Mutating an antibody Fv against a Cyanophyceae phage protein

The target is a phage protein from Cyanophyceae: MKQATIEALELAYLQLRRLCEDLYSASEIALDNDDFDDAVFLQSQADKLFEEAINLEYIISEQEAQ

The starting Fv, numbered sequentially along each chain: VH: QVQLVQSGAEVKKPGSSVKVSCKASGGTFRRLVFSWVRQAPGQGLEWMGGIIPLLDKINYAQKFQGRVTITADESTSTAYMELSSLRSEDTAVYYCARGDISEPSGLDIWGQGTMVTVSS VL: DIQMTQSPSTLSASVGDRVTITCRASRDISFFLAWYQQKPGKAPKLLIYLAKFLQSGVPSRFSGSGSGTEFTLTISSLQPDDFATYYCQQSLLSTPGTFGGGTKVEIK

Folding the sequences together gives this model.
Amino acid sequence: MKQATIEALELAYLQLRRLCEDLYSASEIALDNDDFDDAVFLQSQADKLFEEAINLEYIISEQEAQ
Amino acid sequence: QVQLVQSGAEVKKPGSSVKVSCKASGGTFRRLVFSWVRQAPGQGLEWMGGIIPLLDKINYAQKFQGRVTITADESTSTAYMELSSLRSEDTAVYYCARGDISEPSGLDIWGQGTMVTVSS
Amino acid sequence: DIQMTQSPSTLSASVGDRVTITCRASRDISFFLAWYQQKPGKAPKLLIYLAKFLQSGVPSRFSGSGSGTEFTLTISSLQPDDFATYYCQQSLLSTPGTFGGGTKVEIK
Repeated sequence: MKQATIEALELAYLQLRRLCEDLYSASEIALDNDDFDDAVFLQSQADKLFEEAINLEYIISEQEAQ
Repeated sequence: QVQLVQSGAEVKKPGSSVKVSCKASGGTFRRLVFSWVRQAPGQGLEWMGGIIPLLDKINYAQKFQGRVTITADESTSTAYMELSSLRSEDTAVYYCARGDISEPSGLDIWGQGTMVTVSS
Repeated sequence: DIQMTQSPSTLSASVGDRVTITCRASRDISFFLAWYQQKPGKAPKLLIYLAKFLQSGVPSRFSGSGSGTEFTLTISSLQPDDFATYYCQQSLLSTPGTFGGGTKVEIK
């Protein structure tokens, strides 16, 4: 894999983890405001992004393993 | 004020098993990632295994595969590590440590350690 | 499992010295590397995550660099509180999180 592609994937990983963090934070704020349905929805979306982040971690690791 | 509190020190005979508990307080248990790390006297850190409860994913270091079992109980906010077929070389301090899936950080909170002594 | 090799095993230094510790992975691990500090009788403390990001509360004299198979922890000006043992860890969640053998930083 080319170095530029590896760097793009690393950046995507960082951005994906930030999105996870933002959605988990938003879920906590919704919960504090008793917006329980919104809190559950936001948590569910954050969980999905975390799963994709772990998949991306694996992809980066497989491509860089030699 | 996130804390990990581990069960107390244990003295075990060769061939027996030990189960160490790690109770998490503070934070959101379902978002935690746990690792178990041991340190023999005067030696370095040795990663044994870890669990990501959200994904039901468990990894074990090859050295411990078949002897270690790691579980998590959300209802009590407690993670467990059980090591079987103990030998004298298993004498070590056993740490639990955690990360949080909402942060890209590593193992940012560690328990106090549990001394396990294996002697005949 | 990915093997992590630290060097040196022991390092003698004086307060104010620039200290450099290296870690090599047995395969390319991208930036999935963490650094920890441990003092005798204490649990390890996270310093650096994803090779270069400083954990909250860690003094700015600590820095990390590297990617792929070679990584460096640097202490720009060693302080009395920094005499400790340092460990690198391969931090991929999908694989065993192997530690390096450690580097003990001792007072000269």

All structures and binding effects here are predicted by computer, and none has been measured.

The first mutant changes heavy Arg31 to Tyr and light Asp28 to Ser. The arginine, in CDR-H1, lies against target Tyr24 and forms a salt bridge with target Glu28, while the CDR-L1 aspartate has no stable contact. Predicted affinity hardly moves, so the starting design remains the current lead. The tyrosine keeps both partners, suggesting that a hydrogen bond to target Glu28 can replace the charge pair. The serine only grazes target Ser61 and Gln63.

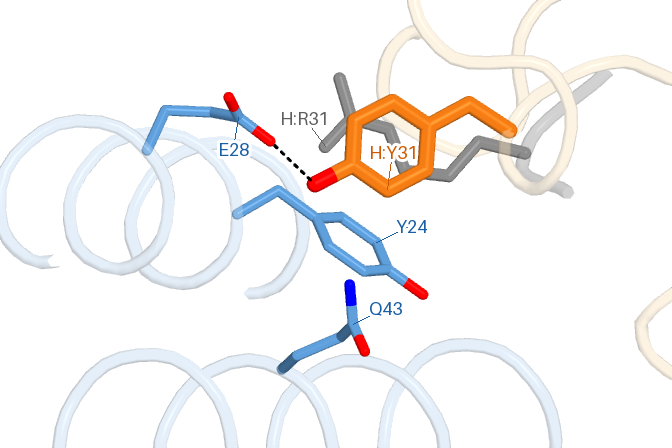
Heavy Arg31 (gray) to Tyr (orange), with target Tyr24, Glu28 and Gln43 in blue. The close-ups each come from a single predicted structure, whose polar contacts are dashed; the text goes by what most predictions agree on, which may be fewer bonds.

Next come heavy Arg30 to Thr and heavy Leu54 to Arg. The original arginine touches target Gln43 and pairs with target Asp47, which the CDR-H2 leucine also contacts. This mutant underperforms in silico. Heavy Arg54 takes over both partners, but light Ser94 loses its hydrogen bonds to target Glu57, so relocating the charge may shift the whole fit.

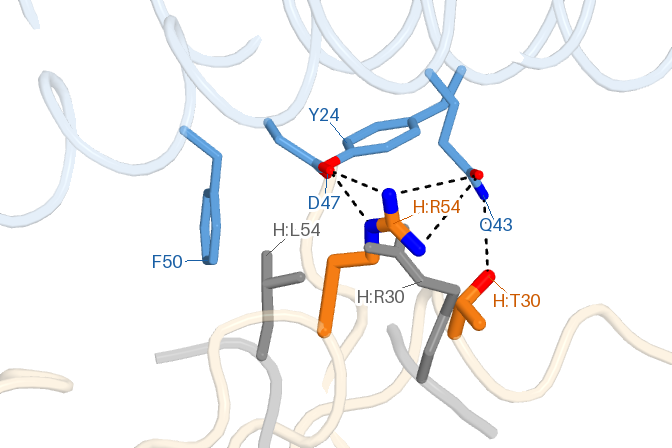
Heavy Leu54 to Arg and Arg30 to Thr, with target Tyr24, Gln43, Asp47 and Phe50.

Light Phe31 to Val replaces a CDR-L1 ring resting on target Glu10, Tyr13 and Leu14. The modelled interaction gets much weaker, and the complex cannot be placed reliably. Valine is probably too short to cover this stretch of helix.

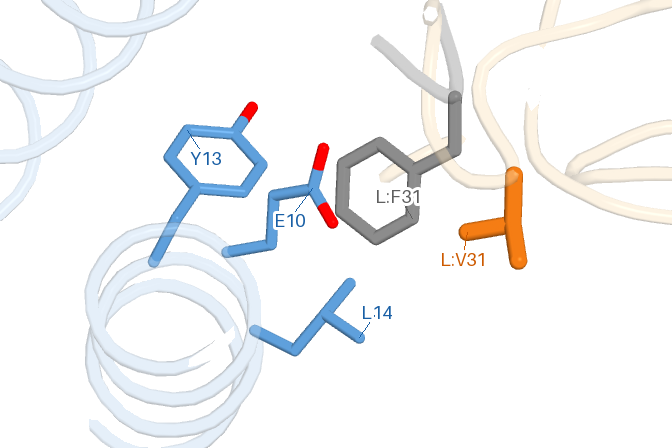
Light Phe31 to Val, with target Glu10, Tyr13 and Leu14.

Heavy Arg31 to Gln and heavy Leu54 to Asn alter, respectively, the contacts with target Tyr24 and Glu28 and the one with target Asp47. The pair is expected to reduce affinity sharply. No dependable binding geometry emerges. Losing the charge, the hydrophobic packing or both could be responsible.

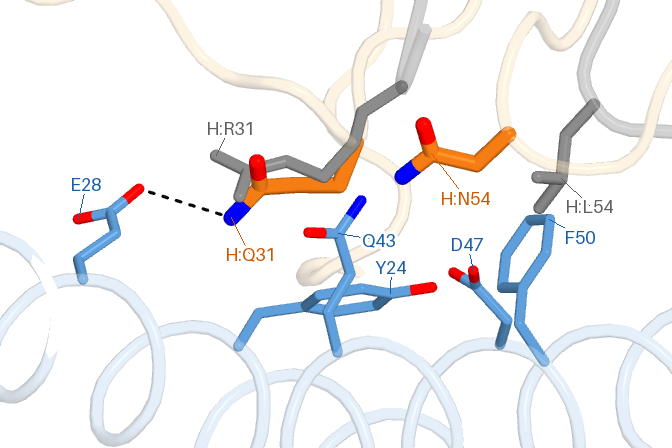
Heavy Leu54 to Asn and Arg31 to Gln, with target Tyr24, Glu28 and Asp47.

Heavy Ser102 to Thr adds a methyl group where CDR-H3 meets target Tyr24. It comes out behind in the prediction. That contact survives, but light Phe32, Leu50 and Phe53 lose target Ile60, Tyr13 and Leu14, respectively. The extra bulk may tilt the Fv.

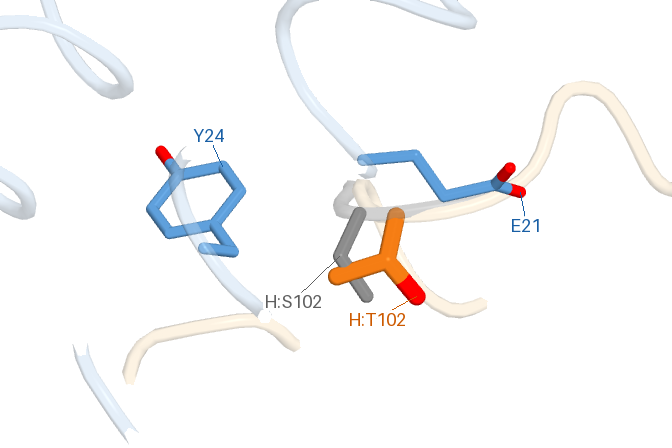
Heavy Ser102 to Thr, with target Glu21 and Tyr24.

In CDR-L3, light Leu92 to Asn is paired with light Leu93 to Val. The first leucine touches target Glu57 and Ser61, and the second covers target Phe50 and Ile54. The prediction is essentially a tie, so neither is kept. The asparagine hydrogen-bonds to the backbone of target Glu57, perhaps offsetting the shorter valine's loss of target Phe50.

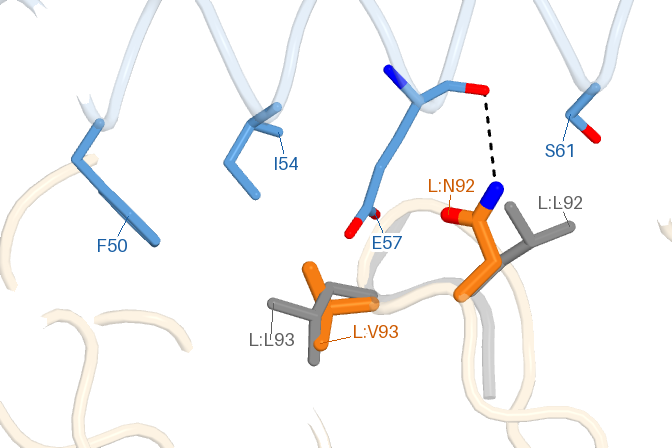
Light Leu93 to Val and Leu92 to Asn, with target Phe50, Ile54, Glu57 and Ser61.

Light Thr95 to Lys changes a CDR-L3 residue with no lasting target contact. It is expected to enhance affinity and becomes the current lead. The lysine lies along target Tyr58 and forms a salt bridge with target Glu62. Its long hydrocarbon stem and positive tip seem well suited to a ring beside an acid.

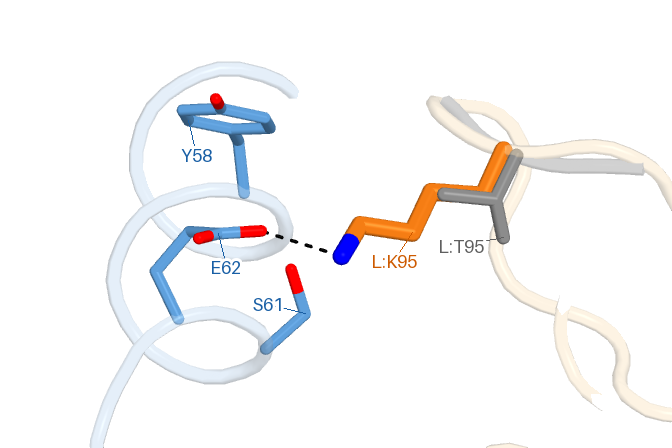
Light Thr95 to Lys, with target Tyr58, Ser61 and Glu62.

Heavy Thr28 to Ile alters a CDR-H1 position without a regular target partner. The modelled interaction is about as strong as before, and the current lead stands. The isoleucine merely brushes target Glu28, apparently too lightly to matter.

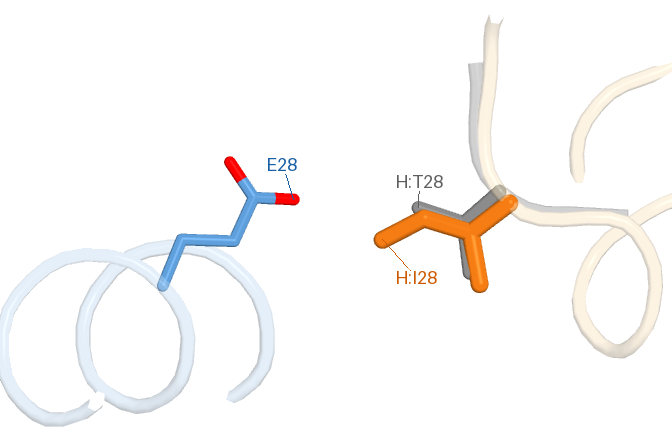
Heavy Thr28 to Ile, with target Glu28.

Heavy Leu54 to Tyr puts a ring where leucine meets target Asp47. In silico, it underperforms. The tyrosine keeps that contact and reaches target Phe50, but neighbouring heavy Leu55 loses target Phe50 and Ile54. The ring may be crowding out useful packing.

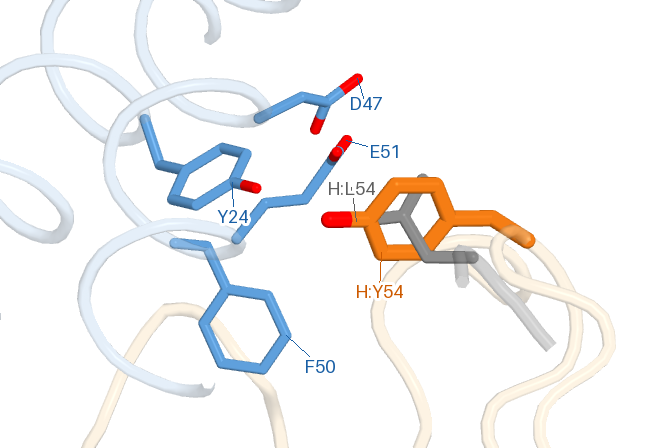
Heavy Leu54 to Tyr, with target Tyr24, Asp47, Phe50 and Glu51.

Heavy Ser102 to Pro revisits the serine against target Tyr24. The modelled interaction gets weaker. Proline adds a contact with target Glu21, but the backbones of heavy Ile101 and Glu103 stop hydrogen-bonding to target Arg17. Taken with the threonine result, this suggests the loop prefers a small residue that leaves its backbone unconstrained.

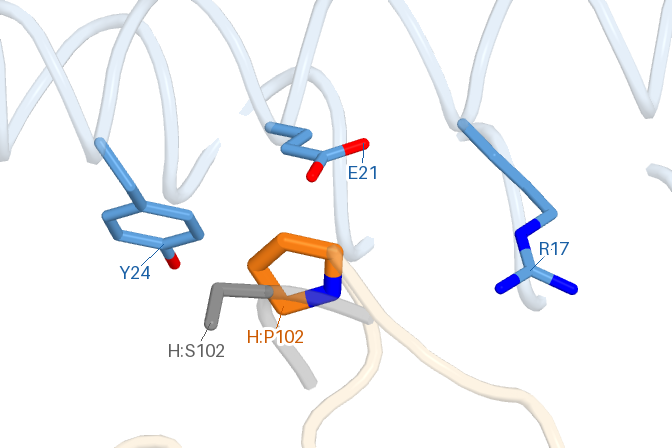
Heavy Ser102 to Pro, with target Arg17, Glu21 and Tyr24.

Light Phe31 to Tyr adds a hydroxyl to the ring on target Glu10, Tyr13 and Leu14. The mutation is expected to reduce affinity. The packing persists and a hydrogen bond forms to the backbone of target Glu10, so the contacts don't explain the loss. Stripping water from the hydroxyl is one possible cost.

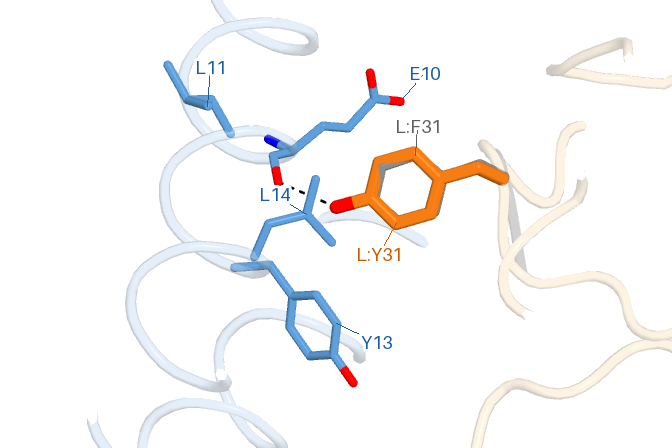
Light Phe31 to Tyr, with target Glu10, Leu11, Tyr13 and Leu14.

Light Arg27 to Leu and light Lys95 to Arg replace two residues that pair with target Glu62. The CDR-L1 arginine also bonds to the backbone of target Ser61, and the lysine touches target Tyr58. The prediction puts this mutant behind. Light Leu27 and Arg95 settle against target Glu64 and Gln63 instead. Losing both salt bridges is a plausible cause, though neither mutation is tested alone.

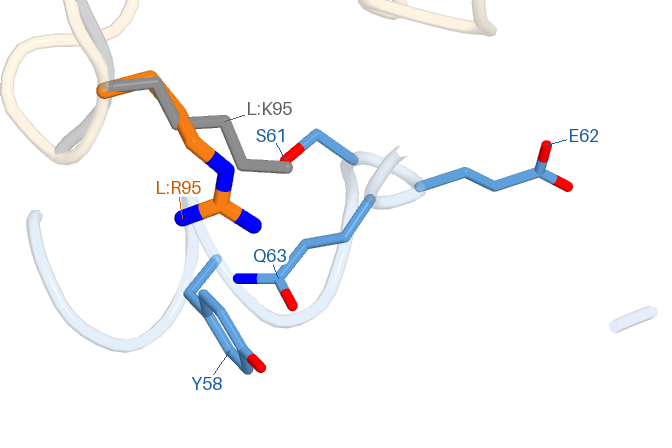
Light Lys95 to Arg, with target Tyr58, Ser61, Glu62 and Gln63.

Another mutant combines light Phe32 to Leu with light Leu93 to Phe. The original ring spans target Tyr13 and Glu57, and the original leucine sits on target Phe50 and Ile54. It underperforms badly in silico. Light Leu32 loses target Glu57, while light Phe93 keeps its contacts and adds target Arg17. A gap at one site or crowding at the other could be to blame.

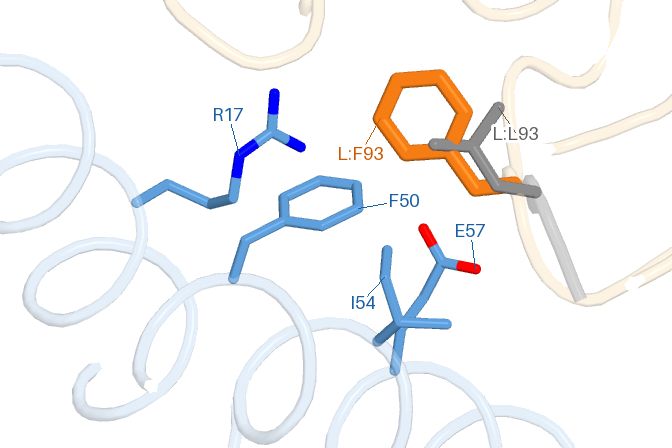
Light Leu93 to Phe, with target Arg17, Phe50, Ile54 and Glu57.

Heavy Arg31 to Phe returns to the arginine that engages target Tyr24 and Glu28. The modelled interaction gets far weaker. The ring holds only target Tyr24, and light Leu93 slips off target Phe50. Since the earlier tyrosine was tolerated, a polar group reaching target Glu28 looks like the important feature.

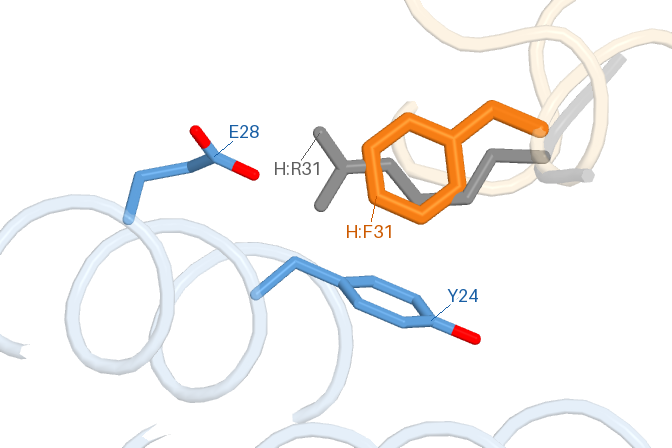
Heavy Arg31 to Phe, with target Tyr24 and Glu28.

Heavy Leu107 to Tyr changes a CDR-H3 residue that makes no consistent target contact. It comes out ahead in the prediction and joins the current lead. The tyrosine has no stable target partner either, so contacts offer no explanation. It might support the loop's shape.

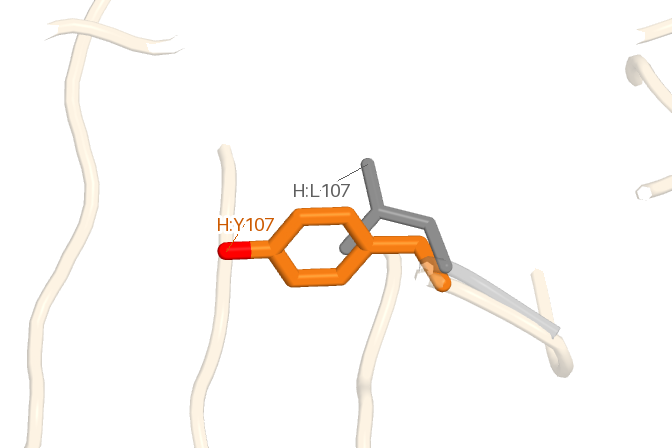
Heavy Leu107 to Tyr, with no target residue near enough to draw.

Heavy Pro53 to Val, in CDR-H2, comes with light Lys52 to Ser, in CDR-L2. Neither original residue steadily touches the target. Together they are expected to enhance affinity, and both enter the current lead. Neither gains a contact, while heavy Glu103 loses its backbone bond to target Arg17 and light Arg27 its salt bridge to target Glu62. The benefit is presumably indirect and cannot be assigned to either mutation.

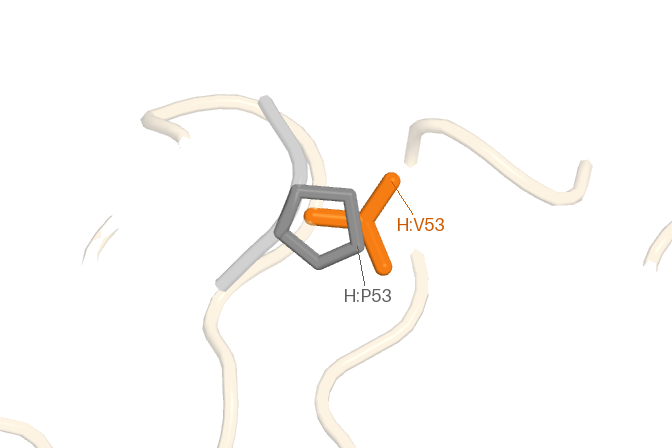
Heavy Pro53 to Val, with no target residue near enough to draw.

Light Leu50 to Ile reshapes a CDR-L2 side chain that just skims target Leu14. Predicted affinity stays about level, and the mutation is dropped. Isoleucine makes fuller contact with that leucine, seemingly to little effect.

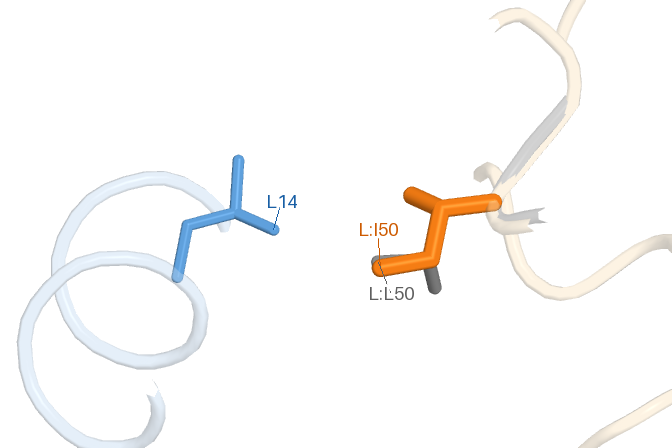
Light Leu50 to Ile, with target Leu14.

The best design carries heavy Pro53 to Val, heavy Leu107 to Tyr, light Lys52 to Ser and light Thr95 to Lys. It comes out far ahead of the start in the prediction, with a confidently modelled interface: VH: QVQLVQSGAEVKKPGSSVKVSCKASGGTFRRLVFSWVRQAPGQGLEWMGGIIVLLDKINYAQKFQGRVTITADESTSTAYMELSSLRSEDTAVYYCARGDISEPSGYDIWGQGTMVTVSS VL: DIQMTQSPSTLSASVGDRVTITCRASRDISFFLAWYQQKPGKAPKLLIYLASFLQSGVPSRFSGSGSGTEFTLTISSLQPDDFATYYCQQSLLSKPGTFGGGTKVEIK

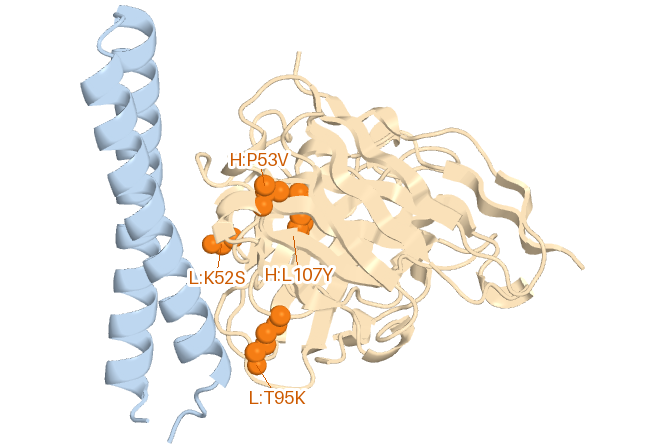
The final complex, with the target pale blue, the binder pale orange and the mutated side chains as orange spheres.

Against this helical target, the predictions favor positive side chains facing its acids: heavy Arg30 at target Asp47, heavy Arg31 at target Glu28 and light Lys95 at target Glu62. A hydrogen-bonding tyrosine also appears acceptable at heavy position 31. They favor phenylalanine at light position 31, and probably 32, around target Tyr13, with aliphatic heavy Ile52, Leu55 and Ile101 and light Leu93 over the patch formed by target Phe50 and Ile54. Hydrogen bonds from heavy Ile101 to target Arg17, and from light Leu93 and Ser94 to target Glu57, complete the core. Outside the contacts, they favor heavy Tyr107 and the combination of heavy Val53 with light Ser52.

The predictions argue against losing the polar link to target Glu28, giving up both salt bridges to target Glu62, shrinking or hydroxylating light Phe31, and putting bulkier residues at heavy positions 54 and 102. An added contact is no guarantee of better predicted affinity, especially when it displaces a neighbour.